The target was a RinA family protein from Convivina.

Target sequence: MADKIDKLFKSYYQHEIENKIADRKQDIKNSAKPDENVGGGRLQNVNSNPVENYLIKVERDLMIRHWRRQIKSIREYVATLTKENQEMLVMHYSKPPLKKSWQQISMKMYLDQTTCKKRLAKIKQEYRKSFFCV

Starting minibinder sequence: SKEEFLEDLLKKVMAKYEEYEKEHGASASIEKFVEIIINSIENVLYDLGFEYVQKMIDKLRKFLERPGLSENEKEFVNKLISDLQ

The two are predicted to dock like this:
Amino acid sequence: MADKIDKLFKSYYQHEIENKIADRKQDIKNSAKPDENVGGGRLQNVNSNPVENYLIKVERDLMIRHWRRQIKSIREYVATLTKENQEMLVMHYSKPPLKKSWQQISMKMYLDQTTCKKRLAKIKQEYRKSFFCV
Amino acid sequence: SKEEFLEDLLKKVMAKYEEYEKEHGASASIEKFVEIIINSIENVLYDLGFEYVQKMIDKLRKFLERPGLSENEKEFVNKLISDLQ
Repeated sequence: MADKIDKLFKSYYQHEIENKIADRKQDIKNSAKPDENVGGGRLQNVNSNPVENYLIKVERDLMIRHWRRQIKSIREYVATLTKENQEMLVMHYSKPPLKKSWQQISMKMYLDQTTCKKRLAKIKQEYRKSFFCV
Repeated sequence: SKEEFLEDLLKKVMAKYEEYEKEHGASASIEKFVEIIINSIENVLYDLGFEYVQKMIDKLRKFLERPGLSENEKEFVNKLISDLQ
């Protein structure tokens, strides 16, 4: 249960979602061969600007749109949290050197580890209620 | 089956819309609610394979052909289709 939201927040704070977008953009660029049929017939696309055609394909790509929505939803949700809780998420989900143990997090927040973990669980539960609601 | 899953997803989506309409009335702006539902649909369908987003769009289009839908239900479903594609 918590694994899906943990994986998502981890991928967000470690910029793995942005890496998926970049990889997909490269796949779109590599598969685009607008002149493949020029030798056998007329061009089907009147727009001859390869950069513009690539940008249109990226803008319309359902996977890229999905990943951009994920980034936006997490960013906007996190912005509604207290600064203290925002910092806790950074310390828990980021890569080193920002990553901290629960012991280190509890010391910085002046809370015991159990209270910190309960706060995280509530944050995840409220995100799930909104964006995993079906 | 995958078809049963998509039908169950459609039922859950429309149930969430009915809850929203009951709480906020038919005249309330639904753009934020639609954004939430779109994210939820995509998050569920990502586990199955993202090609199922198109299958869900097709199911939503077929749902619009059902008799007895309110104008508000039609507007909601049309917004889902527009934002998913």

All structures and outcomes described here came from computation, and none was measured in an experiment.

The first step changed the binder's E to L at position 42 and D to Y at position 47, and was predicted to weaken binding greatly. Both sites lay in helix 2, where E42 had hydrogen-bonded to target H66 and formed a salt bridge with R69, while D47 had paired with target K4. The replacements could make neither salt bridge, but the variant had no reliable placement from which to confirm a cause.

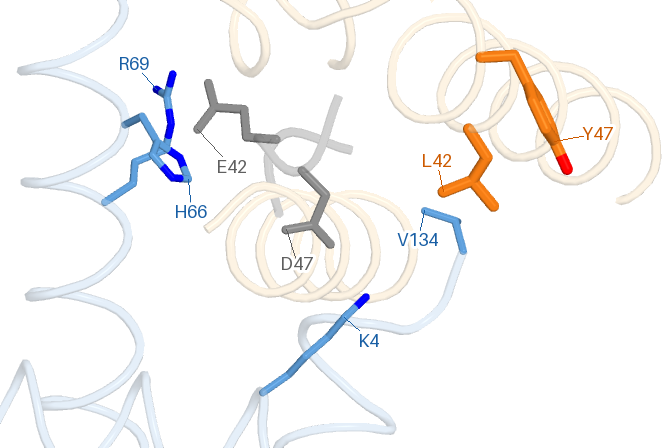
E to L at position 42 and D to Y at 47, overlaid on the earlier pose near target K4, H66 and R69, with old side chains gray, new ones orange and target residues blue. Only one of the repeated predictions is pictured each time, with dashes for its possible hydrogen bonds; a bond that most other predictions lack is treated as absent in the text.

Next came K to Y at position 16, I to V at 36, I to M at 37 and D to W at 83, a set computed to be highly unfavorable. Binder K16 had rested against target C133, the isoleucines had only grazed the target, and the backbone of D83 had bonded to target R65. With no dependable complex, the cause remained open.

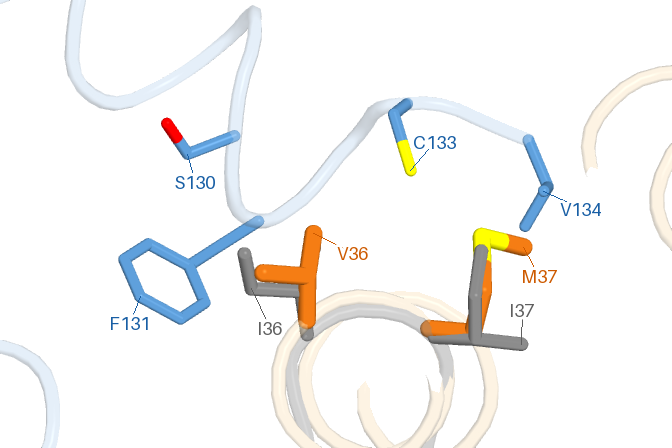
I to V at position 36 and I to M at 37, overlaid on the earlier pose near target F131, C133 and V134.

With V to A at position 13, S to A at 40, E to A at 42 and Q to N at 85, the modelled interaction got much weaker. Binder S40 had hydrogen-bonded to the backbone of target F131 and C133. Alanine could replace neither those bonds nor the polar contacts of E42, which may explain why no convincing pose emerged.

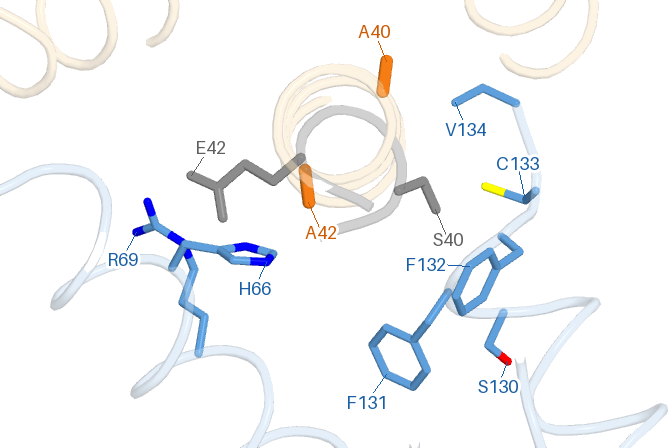
S to A at position 40 and E to A at 42, overlaid on the earlier pose near target H66, R69, F131 and C133.

Substituting E to F at position 42 and D to E at 83 was predicted to strengthen binding. Binder F42 gave up the glutamate's polar bonds but lay against target L62, H66 and R69, plausibly because a flat ring fits well against histidine and arginine. In helix 4, the longer E83 kept the backbone bond to target R65 and took over the pairing with R69. Either could have supplied the gain, and both entered the new incumbent.

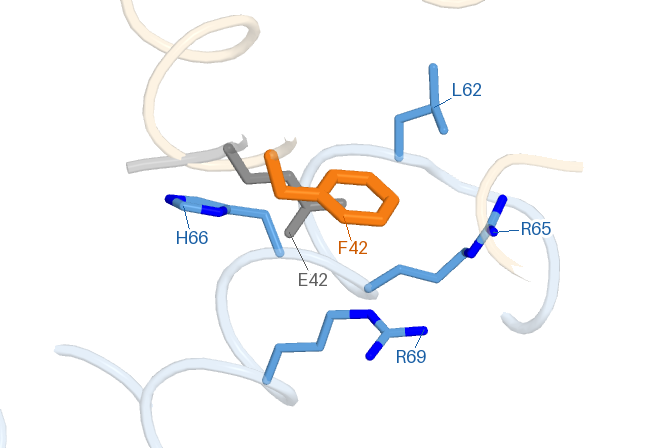
E to F at position 42, beside target L62, R65, H66 and R69.

The following step, E to H at position 35 and F to Y at 42, was computed to be very unfavorable. It removed the binder's salt bridge to target K72 and added a hydroxyl to the ring lying on H66 and R69. That polar group may have been hard to accommodate, although the placement was too uncertain to tell.

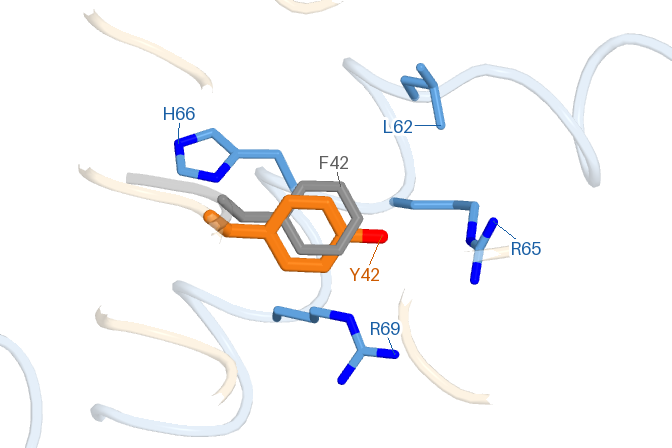
F to Y at position 42, beside target L62, H66 and R69.

V to I at position 13, N to D at 39, S to V at 40 and V to K at 53 together made the modelled interaction far weaker. Charges replaced neutral binder residues that had touched target F131 and L62, and valine lacked the hydroxyl of S40. Any of these might have cost the design its well-defined pose.

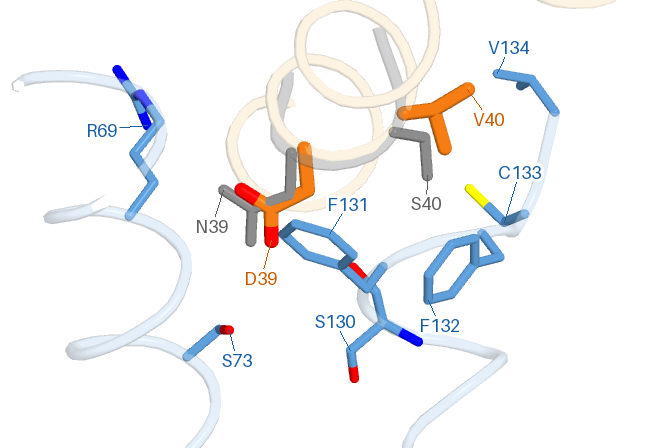
N to D at position 39 and S to V at 40, overlaid on the earlier pose near target R69, F131 and C133.

A step combining F to E at position 5, E to D at 35, N to L at 39 and D to E at 47 was computed to be favorable. Where binder N39 had packed only against target F131, L39 also reached R69 and Q70, suggesting that a hydrophobic side chain suited the space between them. Position 5 made no lasting contact in either form. The salt bridges to target K72 and K4 disappeared, so neither seemed essential, and position 35 no longer held its charge close to target E76. All four substitutions were carried forward.

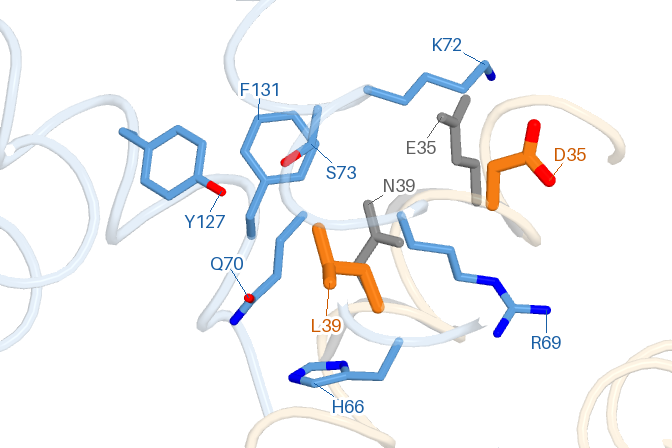
N to L at position 39 and E to D at 35, beside target R69, Q70, K72 and F131.

Binding was predicted to weaken sharply with L to F at position 9, S to D at 40, N to P at 43 and F to I at 50. Binder S40 and N43 had both bonded to the target's backbone, while L9 had touched target V134 and F50 had covered L62, M63 and H66. No trustworthy pose resulted. Proline may also have distorted helix 2, since it lacks a backbone NH.

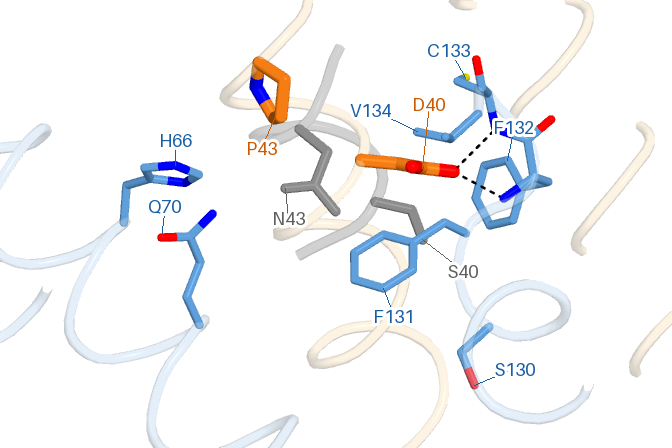
S to D at position 40 and N to P at 43, beside target Q70, F131, F132 and C133.

Changing L to D at position 39 and F to E at 50 was computed to be strongly unfavorable. Acids replaced the hydrophobic binder residues that had covered target F131 and the L62 and M63 patch. Burying a charge costs it its surrounding water, a plausible reason that no reliable complex was found.

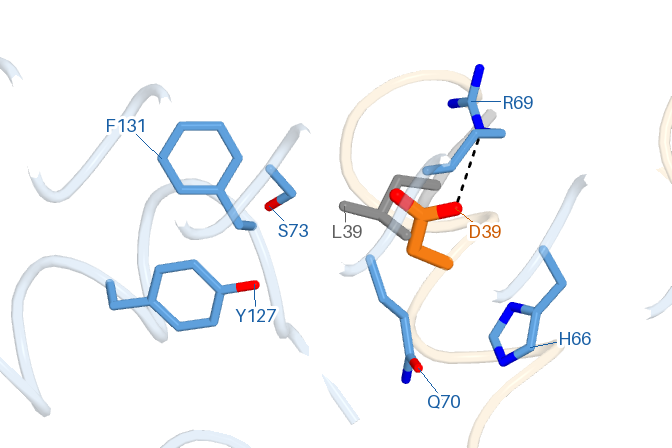
L to D at position 39, beside target R69, Q70 and F131.

The modelled interaction became much weaker after I to E at position 36, S to V at 40, E to D at 47 and E to L at 83. Binder I36 had packed against target F131, valine again removed the S40 hydroxyl, and leucine could not pair with target R69. The uncertain pose left these effects unresolved.

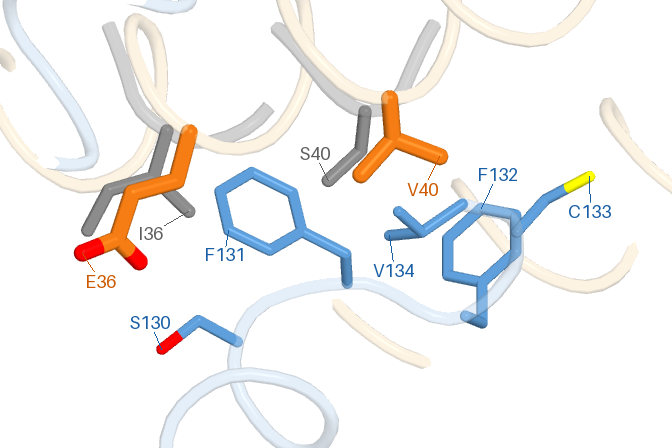
S to V at position 40 and I to E at 36, beside target F131, F132 and C133.

I to L at position 36 with N to K at 43 was predicted to weaken binding considerably. Binder N43 had bonded to the backbone of target F131 and rested on F132. A long, charged lysine may have fitted poorly there, but without a credible pose, the leucine could not be ruled out.

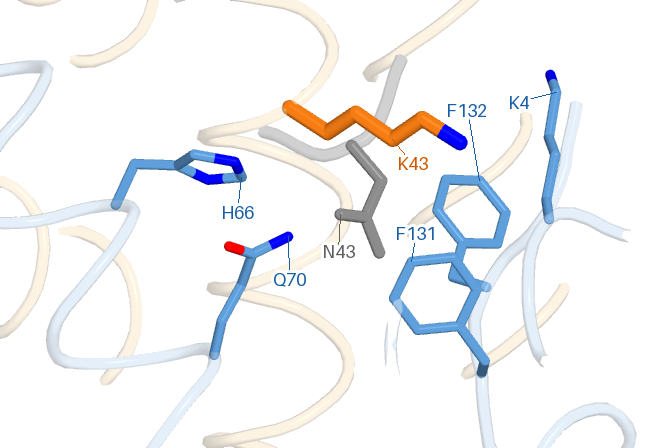
N to K at position 43, beside target K4, Q70, F131 and F132.

Another step made S to N at position 40, N to E at 43, V to Q at 53 and E to N at 83, and was computed to be very unfavorable. Binder N40 still bonded to the target's backbone, and E43 gained polar contacts with target K4 and Q70. However, the bond from position 43 to F131 vanished, N83 traded the R69 salt bridge for a hydrogen bond, and binder L9 and V44 left target V134. The new polar contacts apparently did not compensate.

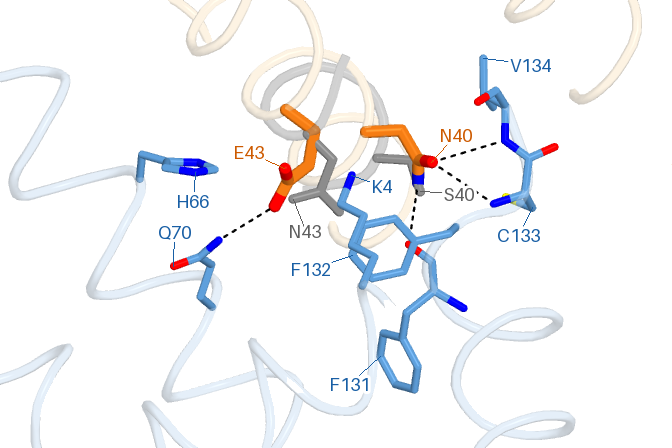
S to N at position 40 and N to E at 43, beside target K4, Q70, F131 and V134.

With I to G at position 36 and L to M at 84, the modelled interaction got stronger. Binder G36 only brushed target S130 and F131, and M84 stayed as peripheral as the leucine. Elsewhere, binder N43 gained a hydrogen bond to target Q70 and E83 exchanged its R69 salt bridge for a backbone bond, while F42 lost touch with L62. Removing bulk may have let helix 2 settle differently, though the contacts gave no clear explanation. This design became the incumbent.

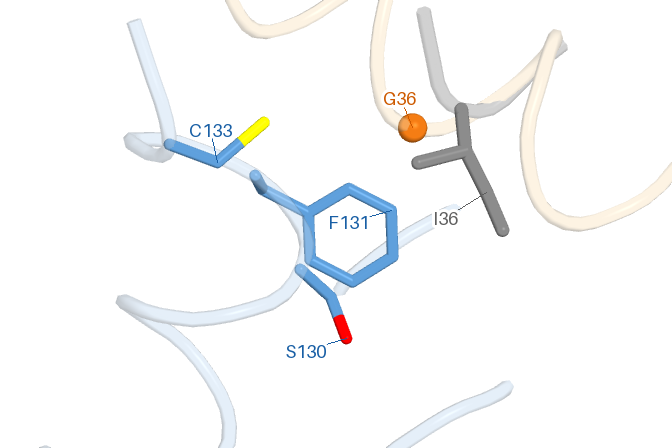
I to G at position 36, beside target S130, F131 and C133.

V to Y at position 13 and L to M at 39 were together predicted to weaken binding greatly. Binder M39 kept the leucine's partners, but Y13 lost the valine's contact with target V134. Binder L9 also left V134, and S40 lost its bonds to target F131 and F132, suggesting that the target's terminal loop had shifted.

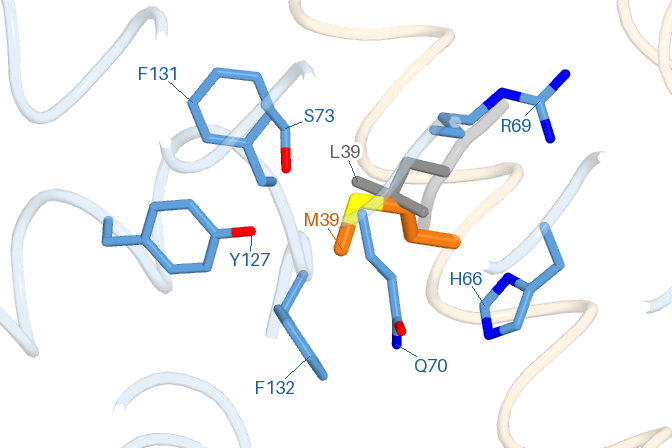
L to M at position 39, beside target R69, Q70 and F131.

The pairing of S to W at position 40 and N to S at 43 was computed to be highly unfavorable. Binder W40 touched target F132 and C133 without the serine's backbone bonds, and the short S43 no longer bonded to Q70 or F131. Binder L9, K12 and V44 all lost target V134, as though the loop had been pushed away.

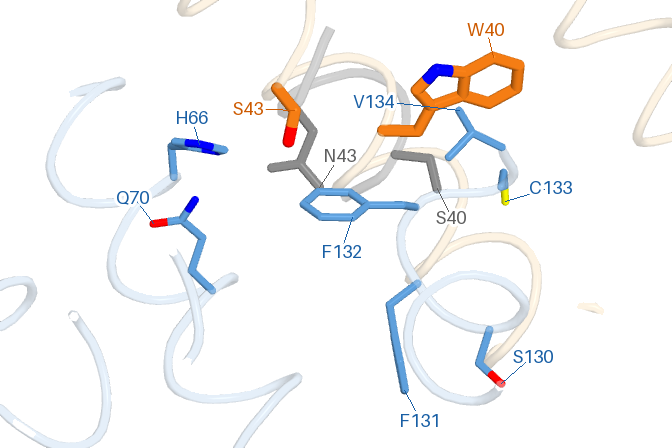
S to W at position 40 and N to S at 43, beside target Q70, F131, F132 and V134.

A far weaker modelled interaction followed N to W at position 43, V to W at 44, Y to F at 46 and Q to W at 85. Binder W43 lay against target K4, I5 and L8, abandoning the asparagine's hydrogen bonds. W44 and W85 kept their predecessors' contacts, but F46 exchanged target W67 for M63, and binder F50 lost H66. The added bulk seemed to rearrange the interface without improving the fit.

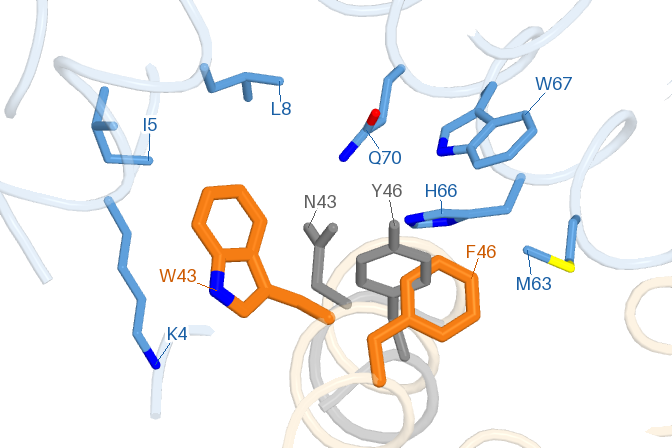
N to W at position 43 and Y to F at 46, beside target K4, I5, L8, M63 and H66.

S to N at position 40, F to Y at both 42 and 50, and M to K at 84 were predicted to weaken binding severely. The binder rings that had covered target H66 and its neighbors each gained a hydroxyl, and the serine at the target loop became larger. Either crowding or buried polar groups could have contributed, but no pose was firm enough to show this.

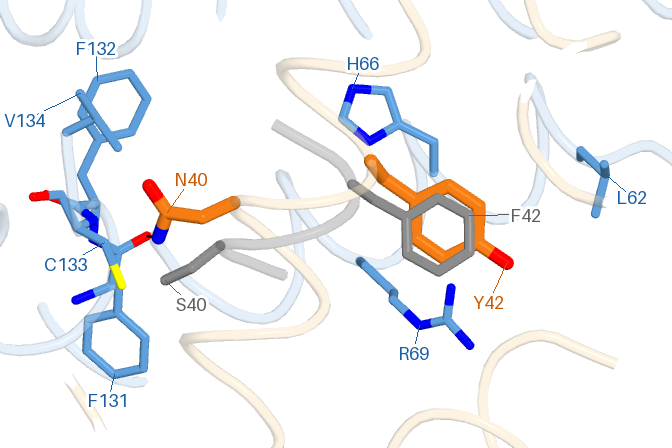
S to N at position 40 and F to Y at 42, beside target H66, R69, F131 and C133.

Substituting S to A at position 40 and I to T at 41 was computed to be strongly unfavorable. Binder A40 still touched target F131 and F132 but made none of the serine's hydrogen bonds, while position 41 only skimmed V134 in either form. The missing hydroxyl was the likelier cause, although the threonine could have disturbed the binder's own packing.

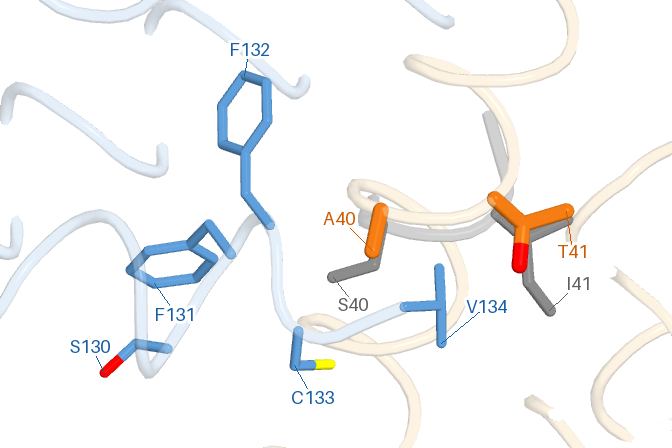
S to A at position 40 and I to T at 41, beside target F131, F132, C133 and V134.

The best design overall was the incumbent that had acquired G36 and M84. It had a confidently modelled interface and was predicted to bind much more strongly than the starting design.

Final sequence: SKEEELEDLLKKVMAKYEEYEKEHGASASIEKFVDGIILSIFNVLYELGFEYVQKMIDKLRKFLERPGLSENEKEFVNKLISEMQ

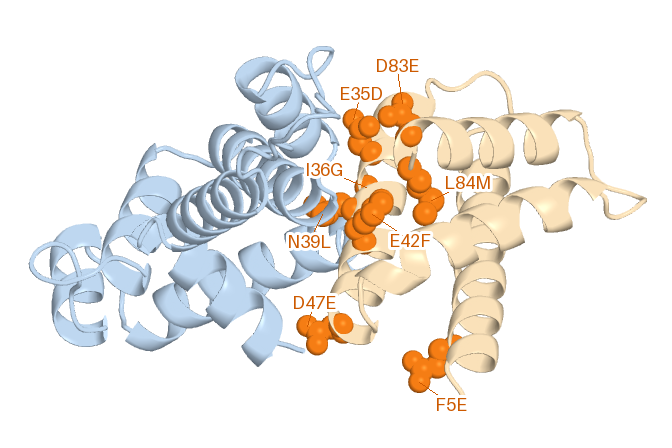
The whole final complex, with the target pale blue, the binder pale orange and side chains that differ from the start as orange spheres.

The predictions favored a binder that held the target's terminal loop, F131 to V134, through small polar side chains. Binder S40 bonded to the loop's backbone, and N43 bonded to both F131 and Q70. Every variant replacing either was computed to be much worse, though always alongside other substitutions. Around them, binder L9, K12, V13 and V44 enclosed target V134, K16 rested on C133, and position 36 needed no side chain.

Along the target's helical surface, the predictions favored hydrophobic and aromatic cover: binder L39 on R69, Q70 and F131, F42 on H66 and R69, Y46 on H66 and W67, and F50 and V53 around L62. The backbone of binder E83 and Q85 bonded to target R65, whereas the salt bridges to K4 and K72 appeared dispensable. The computed results argued against acids at binder positions 39 and 50, tyrosine at 42, and bulky or charged replacements at 40 and 43.